The target is the rRNA large subunit m3Psi methyltransferase RlmH from Filifactor alocis.

Target sequence: MIQMIVVGALKESYLREGQQYFLDEISKREDVELIELEDEKVPETASEKELTMIRQIEGQKILSKVNRLNTMIAMDIDGKSMTKDKWSNLFEQHRTQKKGMTFIIGGSVGLSDEVKQRANFRVSFSRLTFPHQLFRLMLLEQIADAIL

Starting minibinder sequence: MSEEEVMLLMFVRPLAKMSYFRIKKKVAEGKQSPEEAKESAIEIAVEQVKKEFPNFDYEDLVYEKIENIFKKVLQ

This is the structural model for those sequences.
């Protein structure tokens, strides 16, 4: 089974349609669950202490939804670089071990330290900062591609 | 390739796949040929990319890369 836990809503209809399309493609092979969490409001002049607190609040919401039986993969720009071979191997292990996967996309403030410590893998596709909503679509496509 | 170009091309692939799927229903209904549906899906994806990256200079090379991504995905 595939679980996705994502922070924030998709604001454009074409992005929501794309999300549903890829969820439908994944569901043809495996059970898939997408959990969309409401992001916390970020003050315009937030201090680092305030940002850390916001990350912790979002992090607790994320951890409350994680399927504890799943391999937990946190999408983190500072995580390990992902290659096509490593991505394929991750899904090969998923199939052979018959263990579900939980993919996590944090909000604009990033992931809490607790989420990062709980994750089995911290993964980066690029050092580039993707627009948050576009990254979700790209990740869904990469998952759908790897399942087929 | 620039960082902006990389971002653009990574976004094109999922858009092309979802756009082609949405048009595929019209092909099954006999309203478009498969080739027309593919071209339409590319056009829709390019227009969405232009909406998200309005300051990017779009040239024939960008369109060629877009078509190649689409062809690889839908073979």
């Amino acid at each position: 089974m595939i679980q996705m836990i994502v922070v924030g809503a998709l604001k454009e209809s074409y992005l929501r349609e794309g999300q549903q399309y890829f969820l439908d493609e994944i569901s043809k092979r495996e059970d898939v669950e997408l959990i969309e969490l409401e992001d916390e409001k970020v003050p315009e002049t937030a201090s680092e202490k305030e940002l850390t607190m916001i990350r912790q609040i979002e992090g607790q919401k994320i951890l409350s939804k994680v399927n504890r039986l799943n391999t937990m993969i946190a999408m983190d720009i500072d995580g390990k670089s992902m290659t096509k071979d490593k991505w394929s191997n991750l899904f090969e292990q998923h199939r052979t071990q018959k263990k579900g996967m939980t993919f996590i996309i944090g909000g604009s403030v990033g992931l809490s330290d607790e989420v990062k410590q709980r994750a089995n893998f911290r993964v980066s596709f690029s050092r580039l900062t993707f627009p948050h909503q576009l990254f979700r679509l790209m990740l869904l496509e990469q998952i759908a591609d790897a399942i087929l | 390739m620039s960082e902006e170009e990389v971002m653009l091309l990574m976004f094109v692939r999922p858009l092309a796949k979802m756009s082609y799927f949405r048009i595929k229903k019209k092909v099954a209904e006999g309203k478009q040929s498969p080739e027309e549906a593919k071209e339409s899906a590319i056009e829709i994806a390019v227009e969405q990319v232009k909406k998200e990256f309005p300051n990017f200079d779009y040239e024939d090379l960008v369109y060629e890369k877009i078509e190649n991504i689409f062809k690889k995905v839908l073979q």

All structures and outcomes here reflect a computational view of the interface, not laboratory measurements.

The first mutant of the binder has tyrosine in place of Met10, which packs against target Phe130 and Met138, and glutamate in place of Arg22, which grazes target Glu17. Together, these mutations lower predicted affinity, so the starting design remains the parent sequence. No reliable binding pose emerges. A rigid ring may fit poorly where flexible methionine lay, and the new glutamate may repel target Glu17.

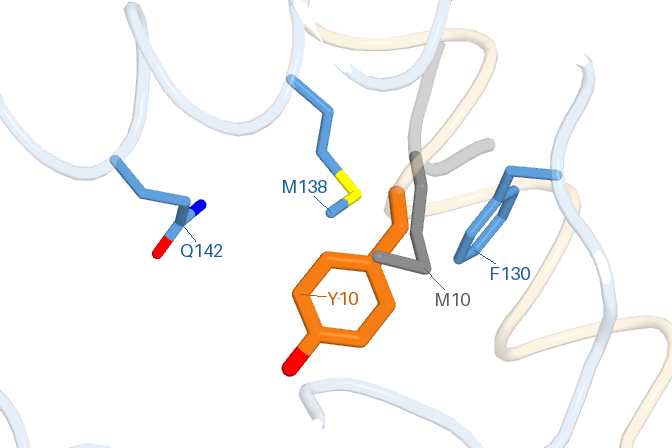
Tyrosine in place of Met10 near target Phe130, Met138 and Gln142, with the old side chain gray, the new one orange and target residues blue. Each close-up shows one of several predicted models, with close polar atoms joined by dashes; the discussion ignores those that don't recur across predictions.

Next, methionine goes in place of Leu8, which has no stable target contact, and arginine in place of Gln48, which rests on target Tyr14. The pair is predicted to be favorable for binding and gives the new parent sequence. Arg48 keeps the Tyr14 contact, reaches target Leu15 and forms a salt bridge with target Glu12. Its length and charge plausibly explain the gain, although Met8, still off the interface, could contribute.

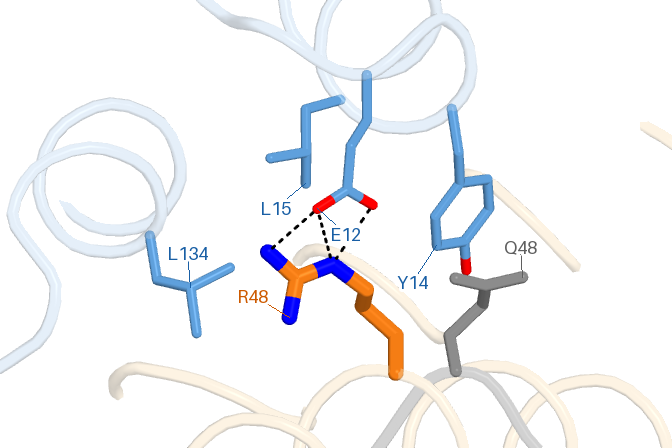
Arginine in place of Gln48, with target Glu12, Tyr14 and Leu15.

Leucine is put in place of Pro14, which nestles among target Phe22, Leu137, Met138 and Glu141, and valine in place of Ser19, which hydrogen-bonds to target Tyr14. The model indicates a weaker interface, and both mutations are dropped. The binder has no dependable placement. Leucine may be too large for this enclosed site, and valine lacks serine's hydroxyl.

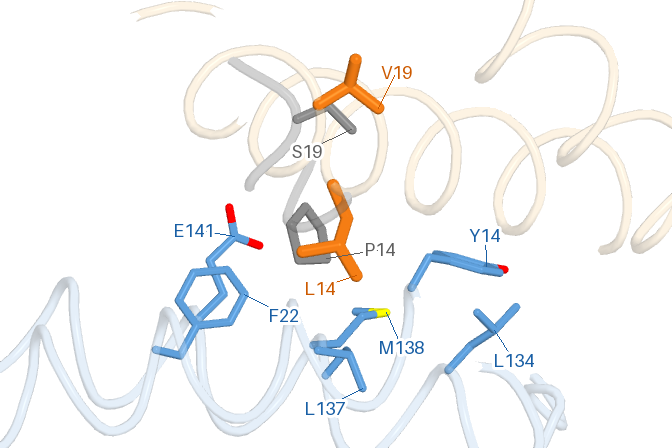
Leucine in place of Pro14 and valine in place of Ser19, with target Tyr14, Phe22 and Leu137.

Another mutant has alanine in place of Pro14, valine in place of Met18, histidine in place of Phe21 and methionine in place of Arg22. Pro14 fills the site just described, Met18 touches target Tyr14, Gly18 and Tyr21, Phe21 lies on target Tyr21, and Arg22 now pairs with target Glu17. This mutant is predicted to engage the target more strongly than the parent sequence, and replaces it. Ala14 retains target Phe22 and Glu141, Val18 trades target Tyr21 for Phe22, His21 stays on target Tyr21, and Met22 packs against target Tyr14 and Glu17. Removing proline may regularize the first helix, and compact side chains may seat it better, but no mutation is tested alone.

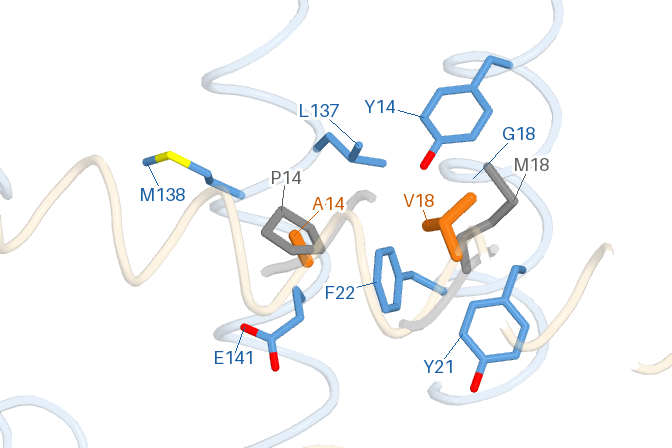
Valine in place of Met18 and alanine in place of Pro14, with target Gly18, Phe22 and Glu141.

Aspartate goes in place of Glu3, which hydrogen-bonds to the backbone of target Arg127, and glutamate in place of His21, beside target Tyr21. They come with tyrosine in place of Met22, against target Tyr14 and Glu17, and asparagine in place of Lys26, off the interface. Under these mutations, predicted binding is far worse, and none is kept. Glu21 and Tyr22 keep the same neighbors, but Asp3 loses contact, probably because it is too short. Glutamate may also cover target Tyr21 less well than a ring does.

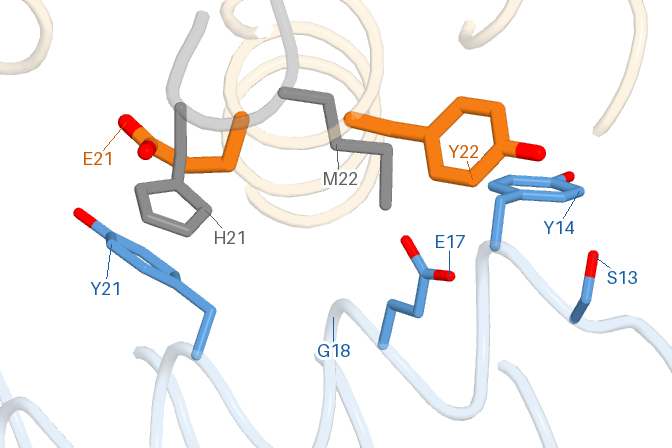
Tyrosine in place of Met22 and glutamate in place of His21, with target Tyr14, Glu17 and Tyr21.

Tyrosine is tried in place of Leu15, which packs against target Tyr14 and hydrogen-bonds to it through the backbone, with leucine in place of Arg48, the partner of target Glu12. The predicted direction for binding is downward, and the parent sequence stands. Both new residues touch target Tyr14, but the salt bridge and backbone bond vanish, as do the contacts of binder Val18 and Ser19 with that tyrosine. Added bulk may disturb its seating.

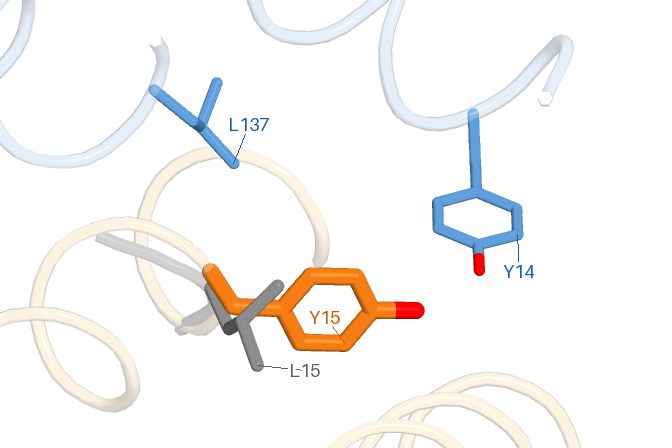
Tyrosine in place of Leu15, with target Tyr14 and Leu137.

Methionine in place of Glu4, which lies on target Leu128, is combined with valine in place of Ser19 and asparagine in place of both Met22 and Arg48. Those three residues contact the target's Glu12, Tyr14 and Glu17 region. The combination lowers computed affinity and is discarded. Met4 additionally reaches target Phe130, but Val19 and Asn48 lose contact and Asn22 only brushes target Glu17. The losses around target Tyr14 probably outweigh the extra packing.

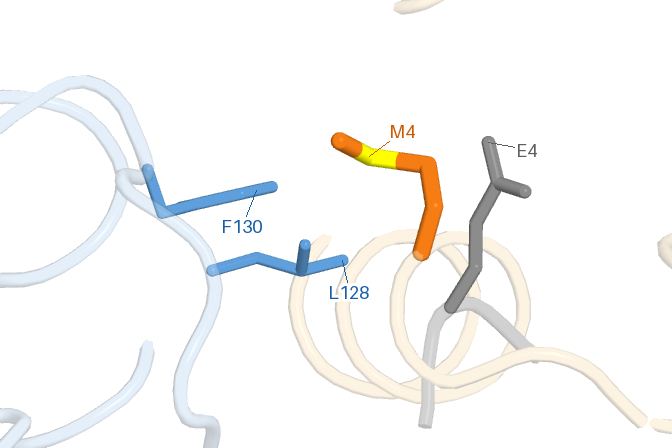
Methionine in place of Glu4, with target Leu128 and Phe130.

Tyrosine goes in place of Arg13, which forms salt bridges with target Glu141 and Asp145, and asparagine in place of Ala14, against target Phe22 and Glu141. The mutant also has tyrosine in place of His21, on target Tyr21, and serine in place of Lys72, which skims target Asp145. The set is predicted to be highly unfavorable for binding and is not retained. No credible pose is found. Asparagine may crowd a largely nonpolar site, while Tyr13 brings an uncharged ring to the target's carboxylates.

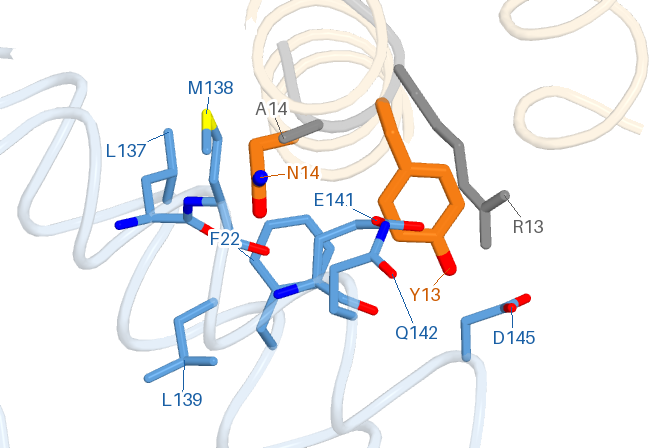
Asparagine in place of Ala14 and tyrosine in place of Arg13, laid onto the earlier pose, with target Phe22, Glu141 and Asp145.

Leucine is placed in position 7 instead of methionine, which contacts target Phe125, Ser126, Phe130 and Met138. Away from the interface, valine goes in place of Tyr58, arginine in place of Lys65 and lysine in place of Val73. The model indicates a much stronger interface, and this mutant becomes the parent sequence. Leu7 packs against target Ser126, Leu128 and Phe130, while binder Glu3 gains a hydrogen bond to target Ser126 and packing on Leu128. Branched leucine may settle the helix against this target loop, though the other mutations could act through the binder's fold.

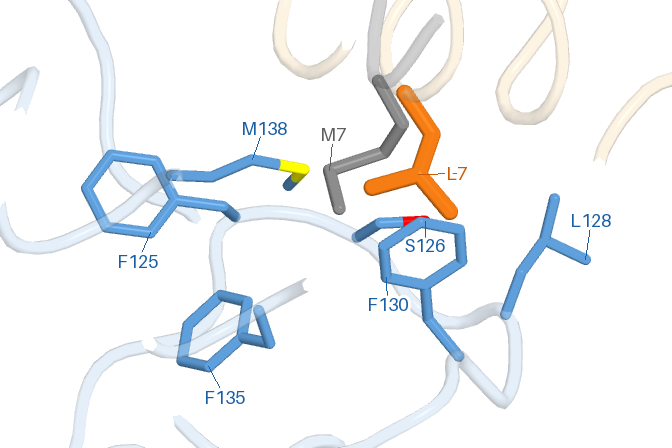
Leucine in place of Met7, with target Ser126, Leu128 and Phe130.

The next mutant has leucine in place of Lys38, which has no regular target partner, and aspartate in place of Glu52, which leans on target Leu134. It is expected to engage the target less strongly than the parent sequence, which stays. Asp52 still touches target Leu134, and contacts elsewhere are both gained and lost, leaving no clear explanation.

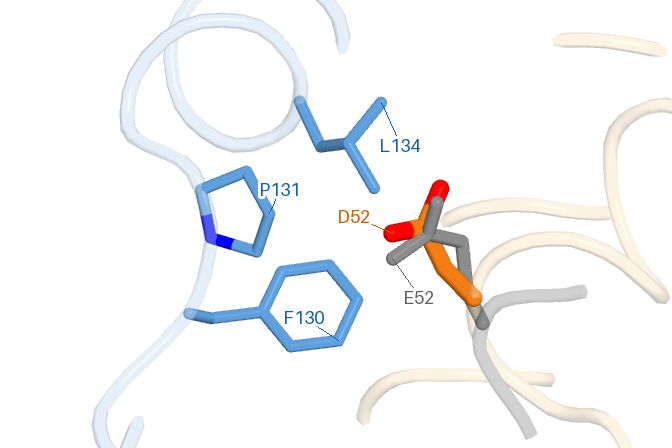
Aspartate in place of Glu52, with target Phe130, Pro131 and Leu134.

Phenylalanine is then tried in place of Glu52, beside target Leu134, with glutamate in place of Asn68 and arginine in place of Phe70, both off the interface. Under these mutations, modelled binding is worse, and they are set aside. Phe52 adds target Pro131, but binder Lys25 loses a salt bridge to target Glu17. Removing Phe70 may also loosen the binder's own packing.

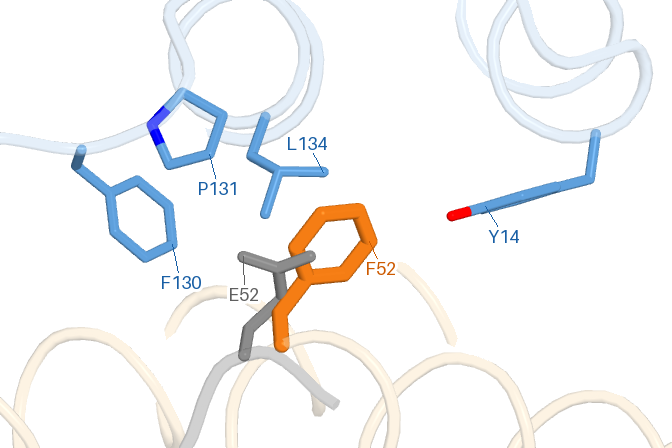
Phenylalanine in place of Glu52, with target Pro131 and Leu134.

Leucine goes in place of Phe56 and lysine in place of Phe70, neither of which consistently touches the target. Predicted binding moves downward, leaving the parent sequence unchanged. The new residues make no stable contact either, yet despite some gains elsewhere, binder Arg13 loses its bridge to target Asp145 and Ala14 loses target Leu137 and Met138. The phenylalanines may support the fold that positions the first helix.

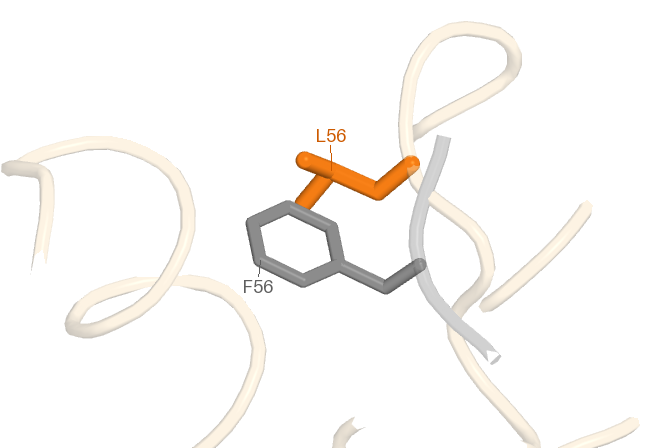
Leucine in place of Phe56, with no target residue close enough to draw.

Lysine in place of Glu3, which bonds to target Ser126, accompanies arginine in place of Glu4, aspartate in place of Glu52 and tyrosine in place of Phe53. The latter three original residues rest on target Leu128, Leu134 and Phe130, respectively. These mutations sharply lower predicted affinity and are dropped. Arg4 and Asp52 keep their partners, but Lys3 loses the hydrogen bond and Tyr53 leaves target Phe130, barely reaching Pro131. Two positive charges near target Arg127 may add repulsion.

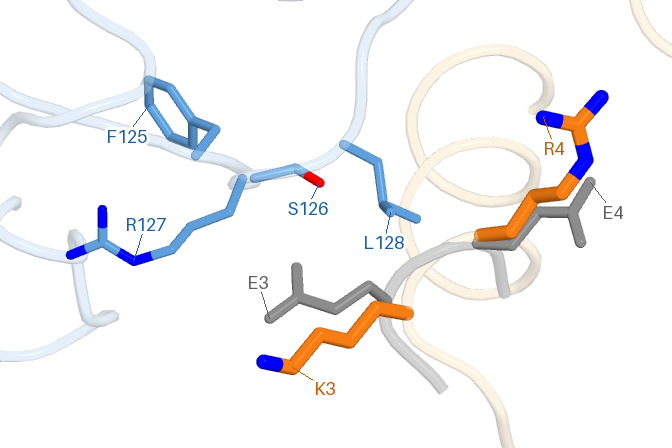
Lysine in place of Glu3 and arginine in place of Glu4, with target Ser126, Arg127 and Leu128.

Leucine goes in place of both Glu4, on target Leu128, and Arg13, paired with target Glu141 and Asp145, while alanine goes in place of Arg48, on target Tyr14. The trio is computed to be very unfavorable for binding and is not kept. Each position retains some packing, but Leu13 forms no salt bridges. A nonpolar side chain against target Glu141 may shield its charge from water without offering a polar partner.

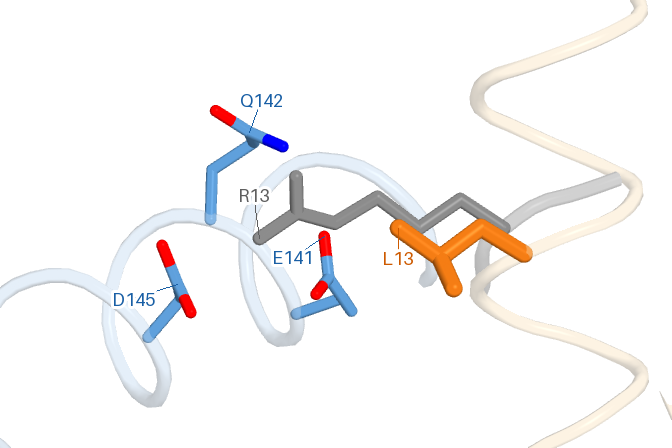
Leucine in place of Arg13, with target Glu141, Gln142 and Asp145.

Another mutant has lysine in place of the salt-bridging Arg13, arginine in place of Leu15, on target Tyr14, and isoleucine in place of Val18, which fits against target Gly18, Phe22 and Leu137. The model indicates a greatly weakened interface, so the parent sequence stands. The pose is unresolved. Keeping a positive charge at 13 does not protect this combination, perhaps because isoleucine overfills its site or Arg15 disrupts nonpolar packing.

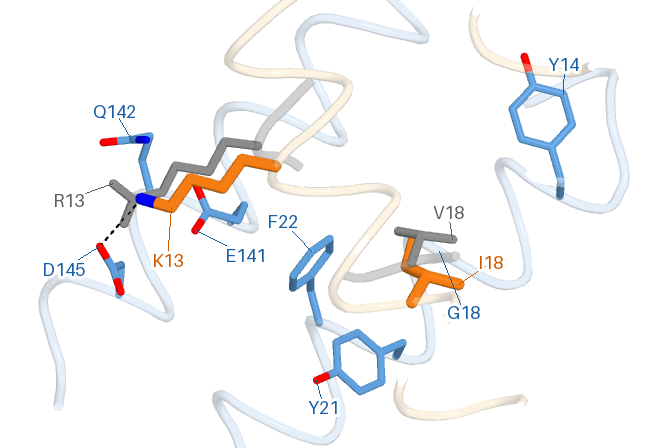
Isoleucine in place of Val18 and lysine in place of Arg13, with target Gly18, Phe22 and Glu141.

Arginine goes in place of Glu3, against target Ser126 and Leu128, leucine in place of Phe11, against target Leu134 and Met138, and tyrosine in place of Arg13, against target Glu141 and Asp145. This mutant is predicted to engage the target far less strongly than the parent sequence and is discarded. It finds no trustworthy pose. Charge reversal at 3, reduced hydrophobic bulk at 11 and a ring at 13 could each contribute.

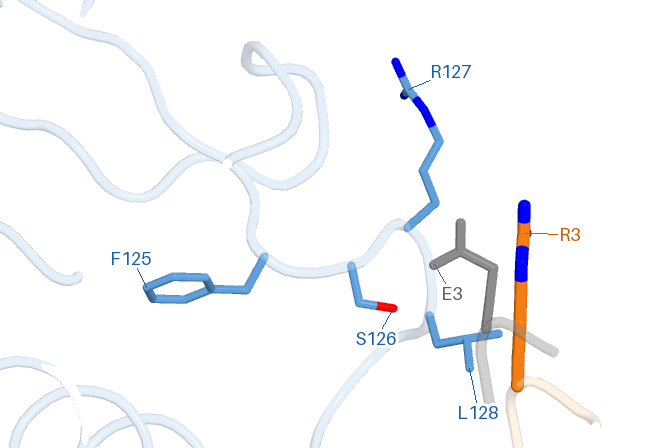
Arginine in place of Glu3, with target Ser126, Arg127 and Leu128.

Aspartate in place of Glu52, on target Leu134, now accompanies valine in place of Leu61, outside the interface. Under this pair, expected binding is worse, and neither mutation is kept. Asp52 holds its contact, but binder Phe53 loses target Phe130 amid other shifts. All the Asp52 mutants fall behind, suggesting that glutamate's length matters, though each carries other mutations.

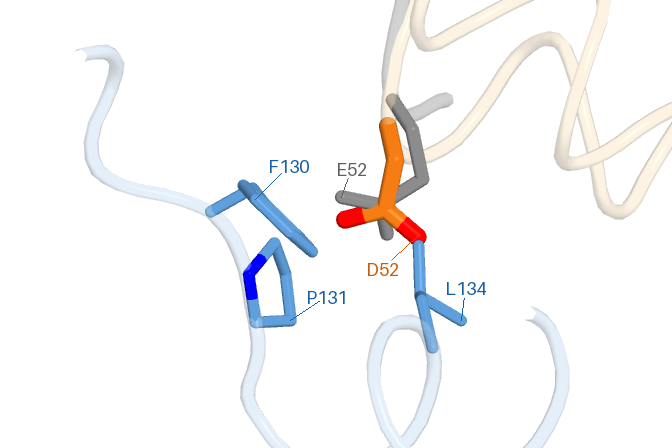
Aspartate in place of Glu52, with target Phe130, Pro131 and Leu134.

Asparagine goes in place of Arg13, which bridges target Glu141 and Asp145, and histidine in place of Lys17, which packs on target Phe22 and pairs with Glu141. Glutamate in place of Leu74, off the interface, completes the mutant. The predicted direction for binding is upward, and all three mutations are kept. Asn13 only grazes target Glu141, while His17 preserves the packing without the salt bridge. Binder Glu3 adds contacts with target Ser126 and Arg127, and Met10 reaches target Gln142. The lost salt bridges thus appear dispensable in this combination. A small polar residue at 13 and a ring against target Phe22 may let the helix sit better.

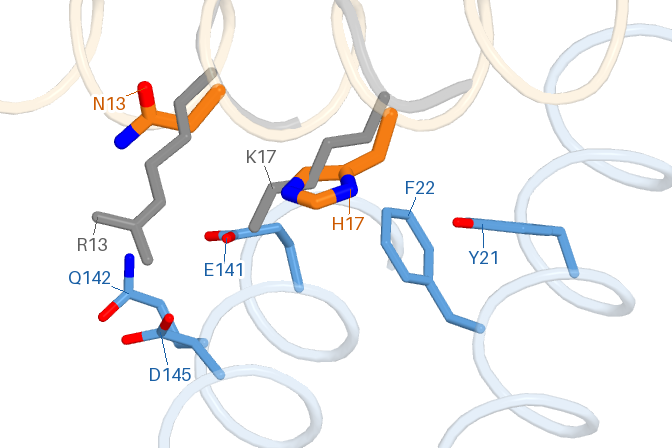
Histidine in place of Lys17 and asparagine in place of Arg13, with target Phe22, Glu141 and Asp145.

This last mutant is the best design overall, with a confidently modelled interface and predicted binding far better than at the start.

Final sequence: MSEEEVLMLMFVNALAHVSYHMIKKKVAEGKQSPEEAKESAIEIAVERVKKEFPNFDVEDLVYERIENIFKKKEQ

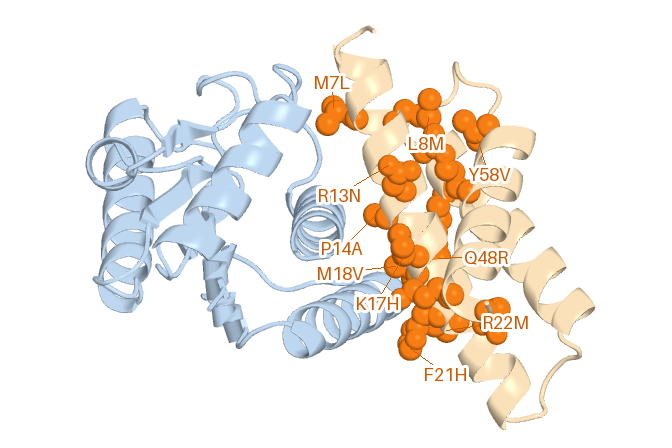
The final complex, with the target pale blue, the binder pale orange and side chains that differ from the start as orange spheres.

The predictions favor a binder whose first helix carries most of the interface, although mutations tested in groups leave individual roles uncertain. Binder Glu3 supplies a long hydrogen-bond acceptor to target Ser126 and Arg127. Leu7, Met10 and Phe11 supply hydrophobic packing across target Phe125, Leu128, Phe130, Leu134 and Met138. Compact Ala14 and Val18 fit by target Leu137, and His17 and His21 set rings against target Phe22 and Tyr21. Binder Leu15 and Arg48 cover target Tyr14, Glu52 and Phe53 meet target Phe130, and Met22 touches target Glu17. At the edges, binder Lys25 and Lys73 pair with target Glu17 and Glu25.

The predictions disfavor mutants with short or positive side chains at binder position 3, larger ones at 14 or 18, leucine or tyrosine at 13, shorter ones at 48, or aspartate at 52. They also argue against removing phenylalanines that may support the fold. Overall, they favor a snug helix on this largely hydrophobic surface over salt bridges to target Glu141 and Asp145.